An antibody Fv against a putative quinol monooxygenase from Klebsiella

The surface this antibody covers on its target, a putative quinol monooxygenase from Klebsiella, is a helical stretch and the strand beside it. Hydrophobic side chains lie between the two, with charged and polar groups around the rim. All structures and outcomes here are computed predictions, and real binding may differ.

Target sequence: MNINIVVFIYPEESFFDEMIFLFKKLKHQTDKEDGCLQFDVYLHEEKFILIEKWENQQSIDTHMSKDYTQNFIGDTKPHIIKTEVYRLKGL

Starting Fv: VH: EVQLVESGGGLVQPGGSLRLSCAASGFKKGVYYDHWVRQAPGKGLEWVAEFFSHRNKAYYADSVKGRFTISADTSKNTAYLQMNSLRAEDTAVYYCARQVFYIGDDTNDWETWYWGQGTLVTVSS VL: DIQMTQSPSSLSASVGDRVTITCRASQSIYYNLAWYQQKPGKAPKLLIYSADRLKSGVPSRFSGSRSGTDFTLTISSLQPEDFATYYCQQLRYYPFTFGQGTKVEIK

Predicted structure:
């Protein structure tokens, strides 16, 4: 069963442009992952919105273990106002 | 089953040294930040140190900086707190805690904290 | 260092009461605040992370909120198992300081 996730990320204003750069790098690497069916990053006002689809939980676990994912979290954590993660149910 | 187990506490004289261990088991993949937090008898919680093993970065409270060193052995799933030049005010229950950022199972929890049950360090003549 | 001024230091309440505990940060910490429950002789237990996100498995009578540098933990209807000490912790700037704690006692 495919897994659908939406993520809302609110960076501090001064970090917004750097966040764009970091998300472009993350998307480039994440799109190459075997179990990644969708990884799209959008802007809306003061936040980024990630629309993600994964084959299974193992695919997400693999993504979270990647050096580039670990580096992204380490680089961004000090500059994030708020993160919201929702695992979605399909109708 | 996720578990953290502290060990290495005990009685030590002022100026002495002690090494605490925090053995982790059952953790899935994710981004981990390992912490030590202490609680003096009858007192509140005090943050002591953080370690981010992916980048080998450590941070310390001013009260322990230069005396305590946090480290990890990823092959043993164990974190350590080396405590040198111990003082009476270091007497406390020491907890290890793991802050995990993870998109897992059925939950919407981006951030979770796991705690051990603590180990008592007594610094006394 | 960020001071976390937690109030009250203690309160007495009856089962069924609405309980409110506050923490004030000495400067902006965004939403980087956690609330913990601690019972005597036990490790802290996470209730709320990111100021207002309820941890899975924690009863829905617990909630958190933020207004600027003021943070509130609310228990909508106190239960017998909720008598404990509660702590906030800011997680924005090193060192990651705790509030002094709030002891919730049976009236």
């Amino acid at each position: 069963m495919n897994i659908n996730i939406v993520v809302f990320i609110y960076p501090e204003e001064s970090f917004f442009d750097e966040m764009i750069f970091l998300f472009k790098k993350l998307k480039h690497q994440t799109d190459k992952e075997d179990g990644c069916l969708q990884f799209d990053v959008y802007l809306h006002e003061e936040k980024f919105i990630l629309i993600e689809k994964w084959e299974n939980q193992q695919s997400i676990d693999t993504h979270m273990s990647k050096d580039y994912t670990q580096n992204f979290i380490g680089d961004t954590k000090p500059h994030i106002i708020k993160t919201e993660v929702y695992r979605l149910k399909g109708l | 089953e996720v578990q953290l187990v502290e060990s290495g506490g005990g009685l030590v004289q002022p100026g002495g040294s002690l090494r605490l261990s925090c053995a982790a088991s059952g953790f899935k993949k994710g981004v981990y930040y390992d912490h030590w937090v202490r609680q003096a008898p009858g007192k509140g919680l005090e943050w002591v140190a953080e370690f981010f093993s992916h980048r080998n970065k450590a941070y310390y409270a001013d009260s322990v900086k230069g005396r305590f060193t946090i480290s990890a052995d990823t092959s043993k799933n164990t974190a350590y707190l080396q405590m040198n030049s111990l003082r009476a005010e270091d007497t406390a229950v020491y907890y290890c805690a793991r802050q995990v950022f993870y998109i897992g199972d059925d939950t919407n929890d981006w951030e979770t904290w796991y705690w051990g049950q603590g180990t008592l360090v007594t610094v006394s003549s | 260092d960020i001071q976390m001024t937690q109030s009250p230091s203690s309160l007495s309440a009856s089962v069924g009461d609405r309980v409110t505990i506050t923490c004030r940060a000495s400067q902006s910490i965004y939403y980087n605040l956690a609330w913990y429950q601690q019972k005597p002789g036990k490790a802290p237990k996470l209730l709320i992370y990111s100021a207002d996100r309820l941890k899975s498995g924690v009863p829905s009578r617990f909630s958190g909120s933020r207004s600027g540098t003021d943070f509130t933990l609310t228990i909508s209807s106190l239960q017998p198992e909720d008598f404990a000490t509660y702590y906030c912790q800011q997680l924005r700037y090193y060192p990651f300081t705790f509030g002094q704690g709030t002891k919730v006692e049976i009236k």

Heavy and light chain residues carry the prefixes H: and L:, and target residues carry none. Numbering runs sequentially along each chain. At the start, the heavy chain lies along the helical stretch from Gln57 to Lys77, and its CDR-H3 loop reaches across to Val85 and Arg87 on the strand. The light chain meets that strand and nearby Glu12. Each mutant is made from, and compared with, the best design so far, called the parent.

Variant H:p.Gly104Met behaves as a compromised binder in the prediction. The glycine in CDR-H3 makes a backbone hydrogen bond to Arg87. Methionine bonds to Gln57 instead and packs against Ile5, Ile60 and Val85, while H:Lys29 and H:Tyr102 lose their hold on Asp61. Making room for the side chain seems to shift the loop, at a cost the new packing does not repay.

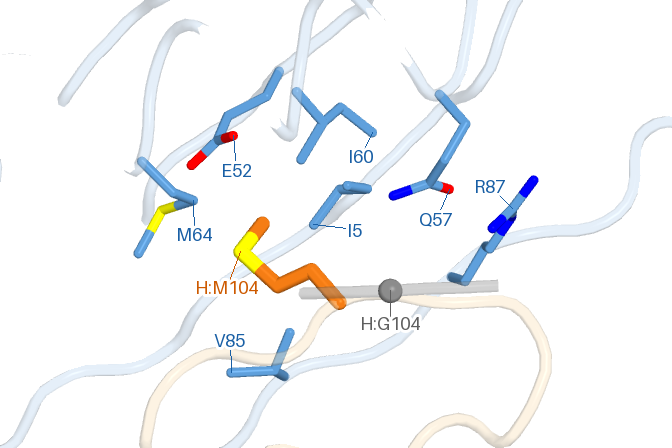
H:p.Gly104Met near Ile5, Gln57, Ile60, Val85 and Arg87, with the old side chain in gray, the new one in orange and target residues in blue. In every panel, a dashed line is a polar contact in that particular model; the text counts only contacts that most of the models share.

Following L:p.Arg92Asn, the Fv is predicted to bind more weakly. The CDR-L3 arginine forms a salt bridge with Glu12 and a hydrogen bond to the backbone of Pro78. Asparagine makes no lasting contact, probably because it has neither the reach nor the charge.

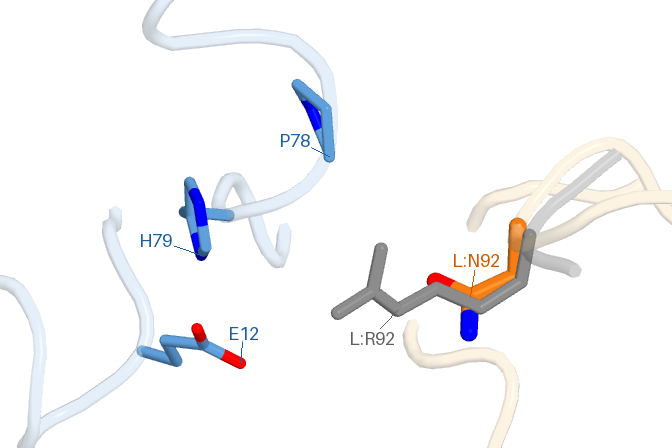
L:p.Arg92Asn with Glu12, Pro78 and His79.

The affinity of H:p.Phe101Trp/L:p.Arg53Ala is estimated to be far lower than the parent's. Tryptophan in CDR-H3 rests on Lys77 just as phenylalanine does. Alanine in CDR-L2, however, gives up the arginine's hydrogen bonds to Tyr86 and the Val85 backbone. That loss is the more obvious suspect, though the two changes are not tested apart.

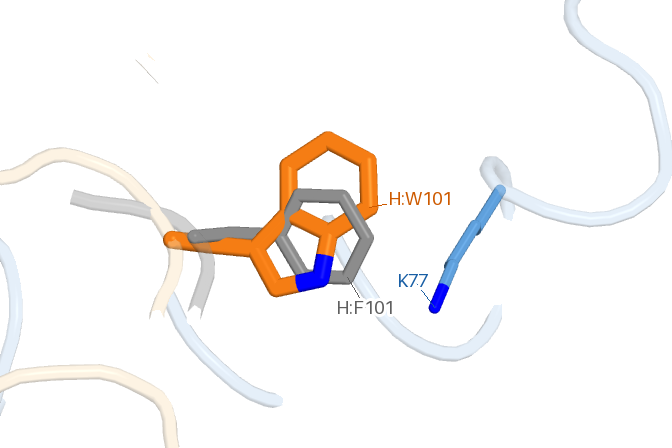
H:p.Phe101Trp beside Lys77.

Next to the parent, H:p.Ile103Leu is modelled to bind about equally well. Both of these CDR-H3 residues pack on Val85 and make a backbone hydrogen bond to Gln57, and leucine trades contact with Ile5 for Met64. This greasy patch appears to accept either shape. The parent keeps its isoleucine.

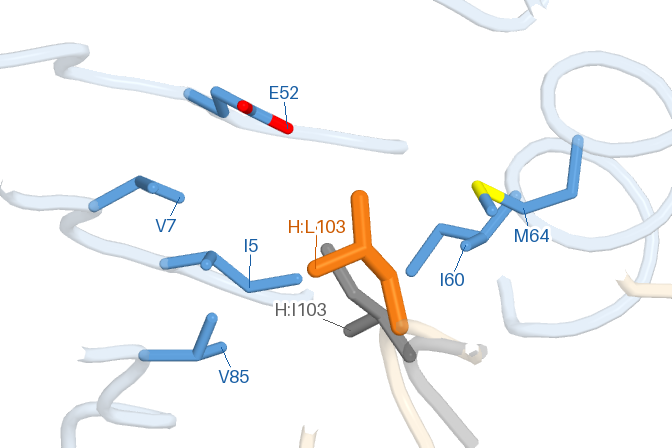
H:p.Ile103Leu among Ile5, Ile60, Met64 and Val85.

H:p.Arg55Lys is expected to raise affinity. In CDR-H2, arginine hydrogen-bonds to Asn71 and pairs with Asp75. Lysine keeps the salt bridge and lies against Asn71. The positive charge may matter more than those hydrogen bonds, but the contacts do not explain why lysine comes out ahead. This mutant becomes the parent.

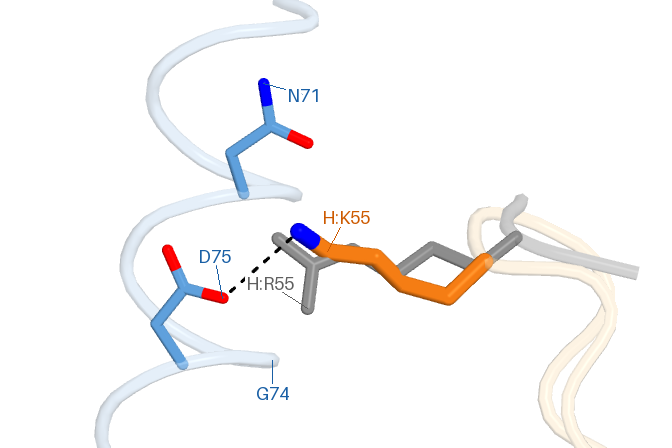
H:p.Arg55Lys with Asn71, Gly74 and Asp75.

Variant H:p.His54Asn/H:p.Lys55Arg/H:p.Trp110Phe behaves as a severely compromised binder in the model. Asparagine in CDR-H2 keeps the histidine's contact with Gln70 but loses Asp67 and the hydrogen bond to Asn71. Arginine still pairs with Asp75, although it undoes the previous gain. In CDR-H3, tryptophan spans from Met64 and Ile73 on the helical side to Thr83 and Val85 on the strand, whereas phenylalanine reaches only the strand. Losing that bridge plausibly contributes, but the blame cannot be divided.

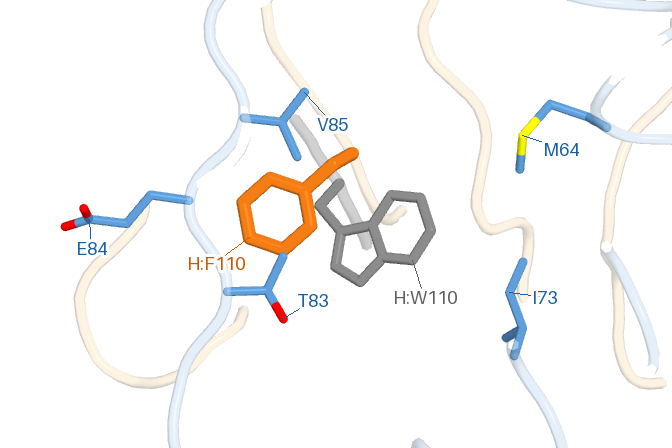
H:p.Trp110Phe with Met64, Ile73, Thr83 and Val85.

Following H:p.Phe52Leu/H:p.Lys55His/L:p.Tyr30Asn, predicted binding is much weaker. Leucine in CDR-H2 loses the phenylalanine's packing on Gly74, and histidine, mostly uncharged at neutral pH, stays on Asn71 without bridging to Asp75. The CDR-L1 asparagine keeps contact with Ile81 and adds a hydrogen bond to Glu12, which apparently cannot offset the losses along the helix.

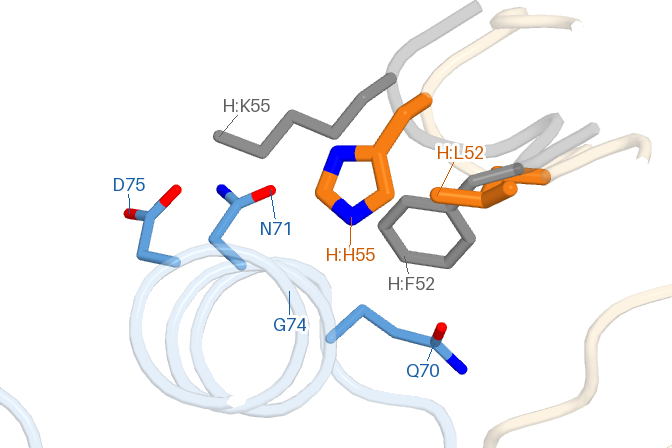
H:p.Lys55His and H:p.Phe52Leu near Asn71, Gly74 and Asp75.

The affinity of H:p.Lys29Val/H:p.Asp105Pro is estimated to be higher than the parent's. Valine in CDR-H1 gives up a salt bridge with Asp61 and settles against Ser65. Proline in CDR-H3 packs on Gln57 as the aspartate does, but drops a backbone hydrogen bond to Arg87. Proline may stiffen the loop, and an exposed salt bridge is often worth little, but this mutant cannot separate the two effects. Both changes are carried forward.

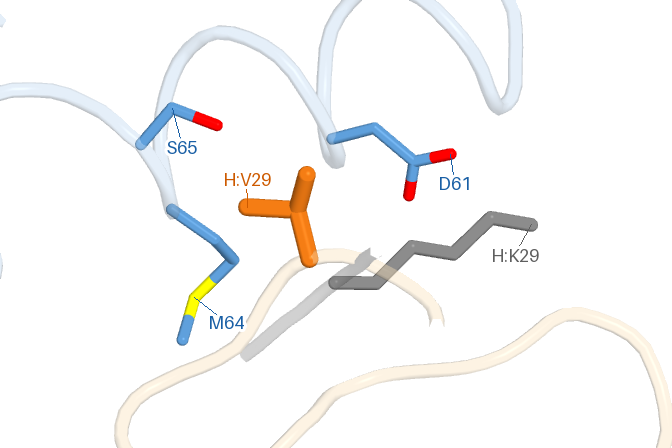
H:p.Lys29Val with Asp61, Met64 and Ser65.

Next to the new parent, H:p.Phe52Tyr is predicted to bind worse. The ring still covers Gly74, and the added hydroxyl bonds to the backbone of Gln70. The contacts offer no clear reason for the decline, although taking a hydroxyl out of water can cost more than its new bond returns.

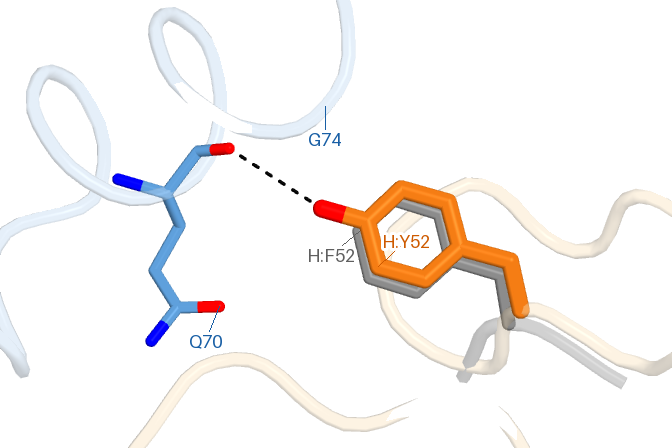
H:p.Phe52Tyr with Gln70 and Gly74.

H:p.Tyr33Phe/H:p.Phe52Trp/H:p.Lys57Thr is expected to raise affinity. Phenylalanine in CDR-H1 keeps the packing on Lys77, tryptophan takes over on Gly74, and CDR-H2 position 57 has no steady contact before or after. Elsewhere, H:Glu50 gains a salt bridge with Lys77 and L:Asn32 a hydrogen bond to the Ile80 backbone, while L:Tyr30 loses its bond to Glu12. A broad ring may suit the flat spot that a glycine leaves on a helix, but no change can be credited alone. All three pass into the parent.

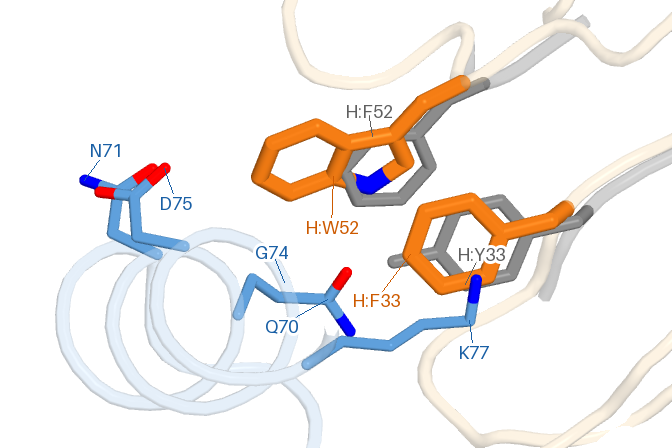
H:p.Phe52Trp and H:p.Tyr33Phe with Gln70, Gly74 and Lys77.

Variant H:p.Val29Lys, a reversion, behaves as a poorer binder in the prediction. In this parent the valine packs against Asp61 and Met64. Lysine restores the salt bridge to Asp61 but leaves Met64. Tested on its own, then, valine is favored, perhaps because compact hydrophobic packing is worth more here than a flexible ion pair competing with water.

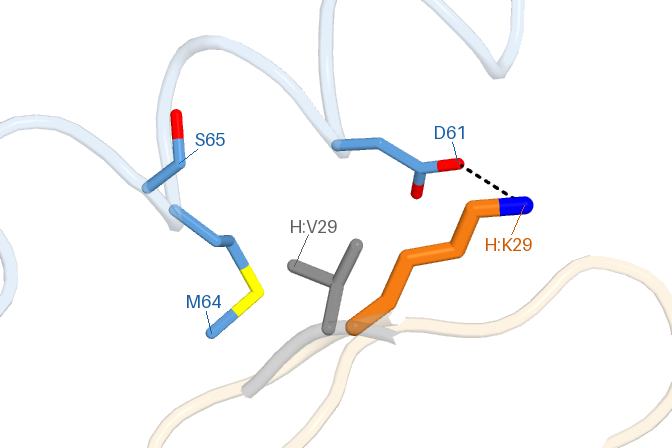
H:p.Val29Lys with Asp61, Met64 and Ser65.

Following H:p.Tyr102Trp, the Fv is expected to bind about as strongly as before. The CDR-H3 tyrosine packs on Asp61 and hydrogen-bonds to both it and Gln57. Tryptophan loses the Gln57 bond but keeps both interactions with Asp61, which suggests that either ring with a hydrogen bond donor will serve. Tyrosine stays in the parent.

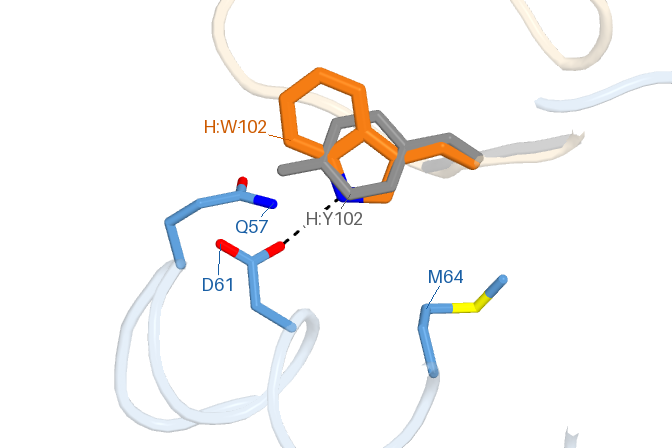
H:p.Tyr102Trp with Gln57, Asp61 and Met64.

The affinity of H:p.Val31Pro/H:p.Tyr102Asn is estimated to fall below the parent's. Proline in CDR-H1 keeps the valine's contacts with Gln70 and Ile73 and adds Met64, but neighboring H:Gly30 loses its backbone bond to Gln70. Asparagine only grazes Asp61 and Met64, with none of the tyrosine's hydrogen bonds. Either the altered backbone or the missing ring could be responsible.

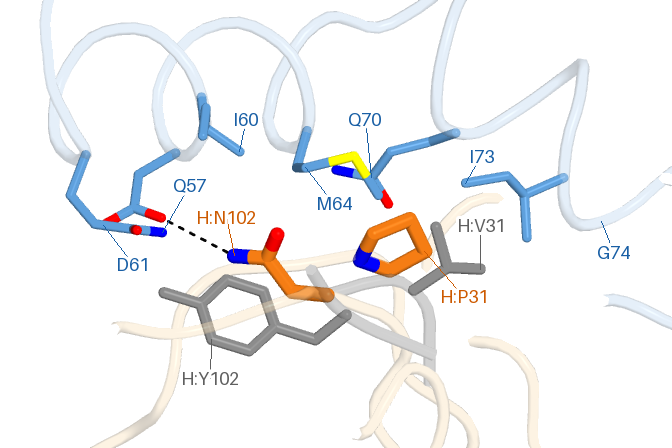
H:p.Val31Pro and H:p.Tyr102Asn near Asp61, Met64, Gln70 and Ile73.

Next to the parent, H:p.Tyr102Leu/H:p.Gly104Ile binds worse in the model. Leucine cannot make the tyrosine's hydrogen bonds to Gln57 and Asp61, and it scarcely brushes Met64. Isoleucine preserves the glycine's backbone bond to Arg87 but adds no packing. The result fits a need for a polar aromatic at H:102, without ruling out a cost from bulk at H:104.

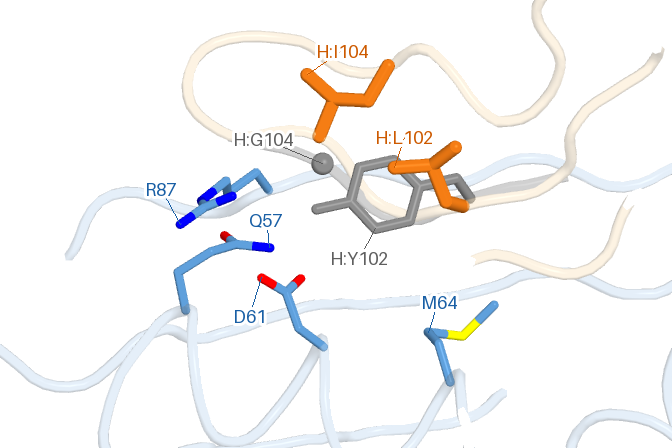
H:p.Tyr102Leu and H:p.Gly104Ile with Gln57, Asp61, Met64 and Arg87.

H:p.Gly104Pro/L:p.Tyr30Phe/L:p.Tyr31Leu is expected to lower affinity. Proline retains the backbone bond to Arg87. In CDR-L1, phenylalanine stays on Ile81, and leucine keeps Lys82 while also touching Ile81. With so little changed, the contacts do not account for the result, though this is another replacement of H:Gly104 that accompanies a decline.

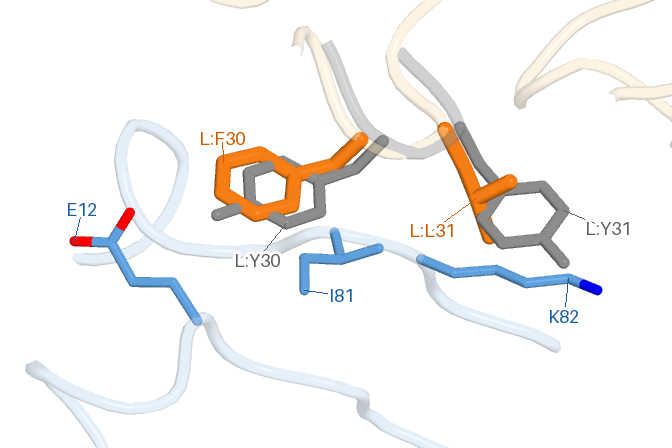
L:p.Tyr31Leu and L:p.Tyr30Phe with Glu12, Ile81 and Lys82.

Variant H:p.Asn108Val/L:p.Asp52Asn is predicted to behave as a weaker binder. The CDR-H3 asparagine lies against Val85 and Tyr86 and hydrogen-bonds to the Arg87 backbone, whereas valine makes only glancing contact with Val85. In CDR-L2, a marginal contact with Lys82 disappears along with the negative charge. The larger loss is probably at H:108, since a strand's exposed backbone suits a polar partner.

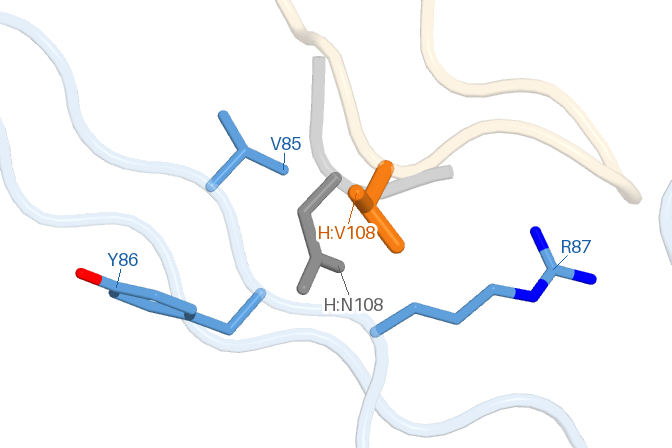
H:p.Asn108Val with Val85, Tyr86 and Arg87.

Following H:p.Gln99Arg, modelled binding is weaker. The CDR-H3 glutamine sits just within reach of Lys77, so arginine puts one positive charge beside another. The salt bridge between H:Glu50 and Lys77 is lost, as is the packing of H:Asn108 on the strand. Repulsion is the likely cause, and new CDR-L1 contacts with Glu12 and Ile81 do not make up for it.

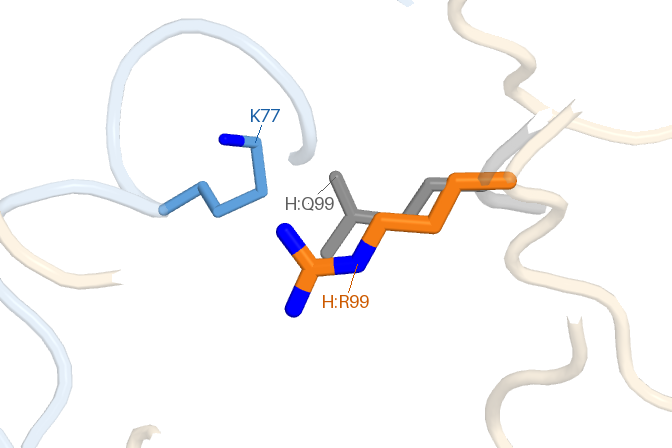
H:p.Gln99Arg beside Lys77.

The affinity of H:p.Lys55Asp/L:p.Tyr31Arg/L:p.Arg92Tyr is estimated to be far lower than the parent's. The prediction finds no reliable placement for this mutant, so only the old contacts can be read. The changes remove the positive partners of Asp75 and Glu12, and would bring an acid toward Asp75 and an arginine toward Lys82, where tyrosine packs in the parent. Mismatched charge is a reasonable inference.

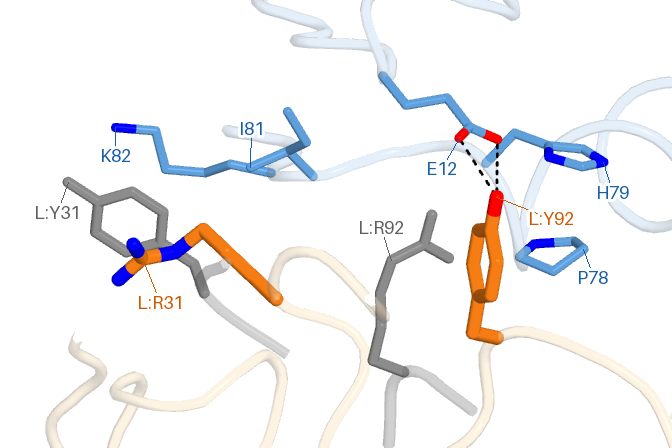
L:p.Arg92Tyr and L:p.Tyr31Arg with Glu12, Pro78, Ile81 and Lys82.

The best design overall is H:p.Lys29Val/H:p.Tyr33Phe/H:p.Phe52Trp/H:p.Arg55Lys/H:p.Lys57Thr/H:p.Asp105Pro, with the light chain unchanged. It is predicted to bind far better than the starting Fv, and its interface is modelled with confidence.

Final Fv: VH: EVQLVESGGGLVQPGGSLRLSCAASGFKVGVYFDHWVRQAPGKGLEWVAEFWSHKNTAYYADSVKGRFTISADTSKNTAYLQMNSLRAEDTAVYYCARQVFYIGPDTNDWETWYWGQGTLVTVSS VL: DIQMTQSPSSLSASVGDRVTITCRASQSIYYNLAWYQQKPGKAPKLLIYSADRLKSGVPSRFSGSRSGTDFTLTISSLQPEDFATYYCQQLRYYPFTFGQGTKVEIK

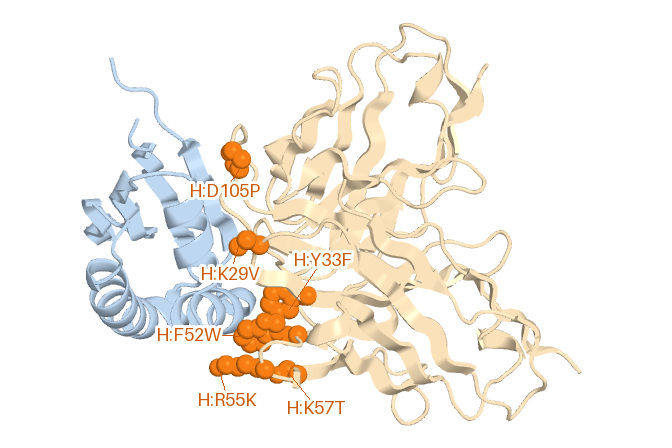
The whole final complex, with the target in pale blue, the binder in pale orange and side chains that differ from the start as orange spheres.

The predictions favor a binder that bridges the helical stretch and the strand with hydrophobic side chains. H:Trp110 spans Met64, Ile73, Thr83 and Val85, and isoleucine or leucine at H:103 covers Val85. Along the helical side, they favor valine over lysine at H:29 and tyrosine or tryptophan at H:102 to bond with Asp61. Gly74 takes an aromatic ring at H:52, tryptophan in the best design, with phenylalanine preferred to tyrosine.

At the rim, they favor matched charges: H:Lys55 for Asp75, L:Arg92 for Glu12, and H:Glu50 for Lys77, against which H:Phe33 and H:Phe101 also pack. The strand seems best served by polar partners, with H:Asn108 bonding to the Arg87 backbone and L:Arg53 engaging Glu84 and Tyr86, although the evidence for both comes from combined changes.

The predictions argue against a positive charge near Lys77, the loss of the partners of Glu12 or Asp75, smaller side chains at H:102 or H:110, and replacing H:Gly104. They also give no automatic reward for an extra hydrogen bond or salt bridge, as tyrosine at H:52 and lysine at H:29 both show.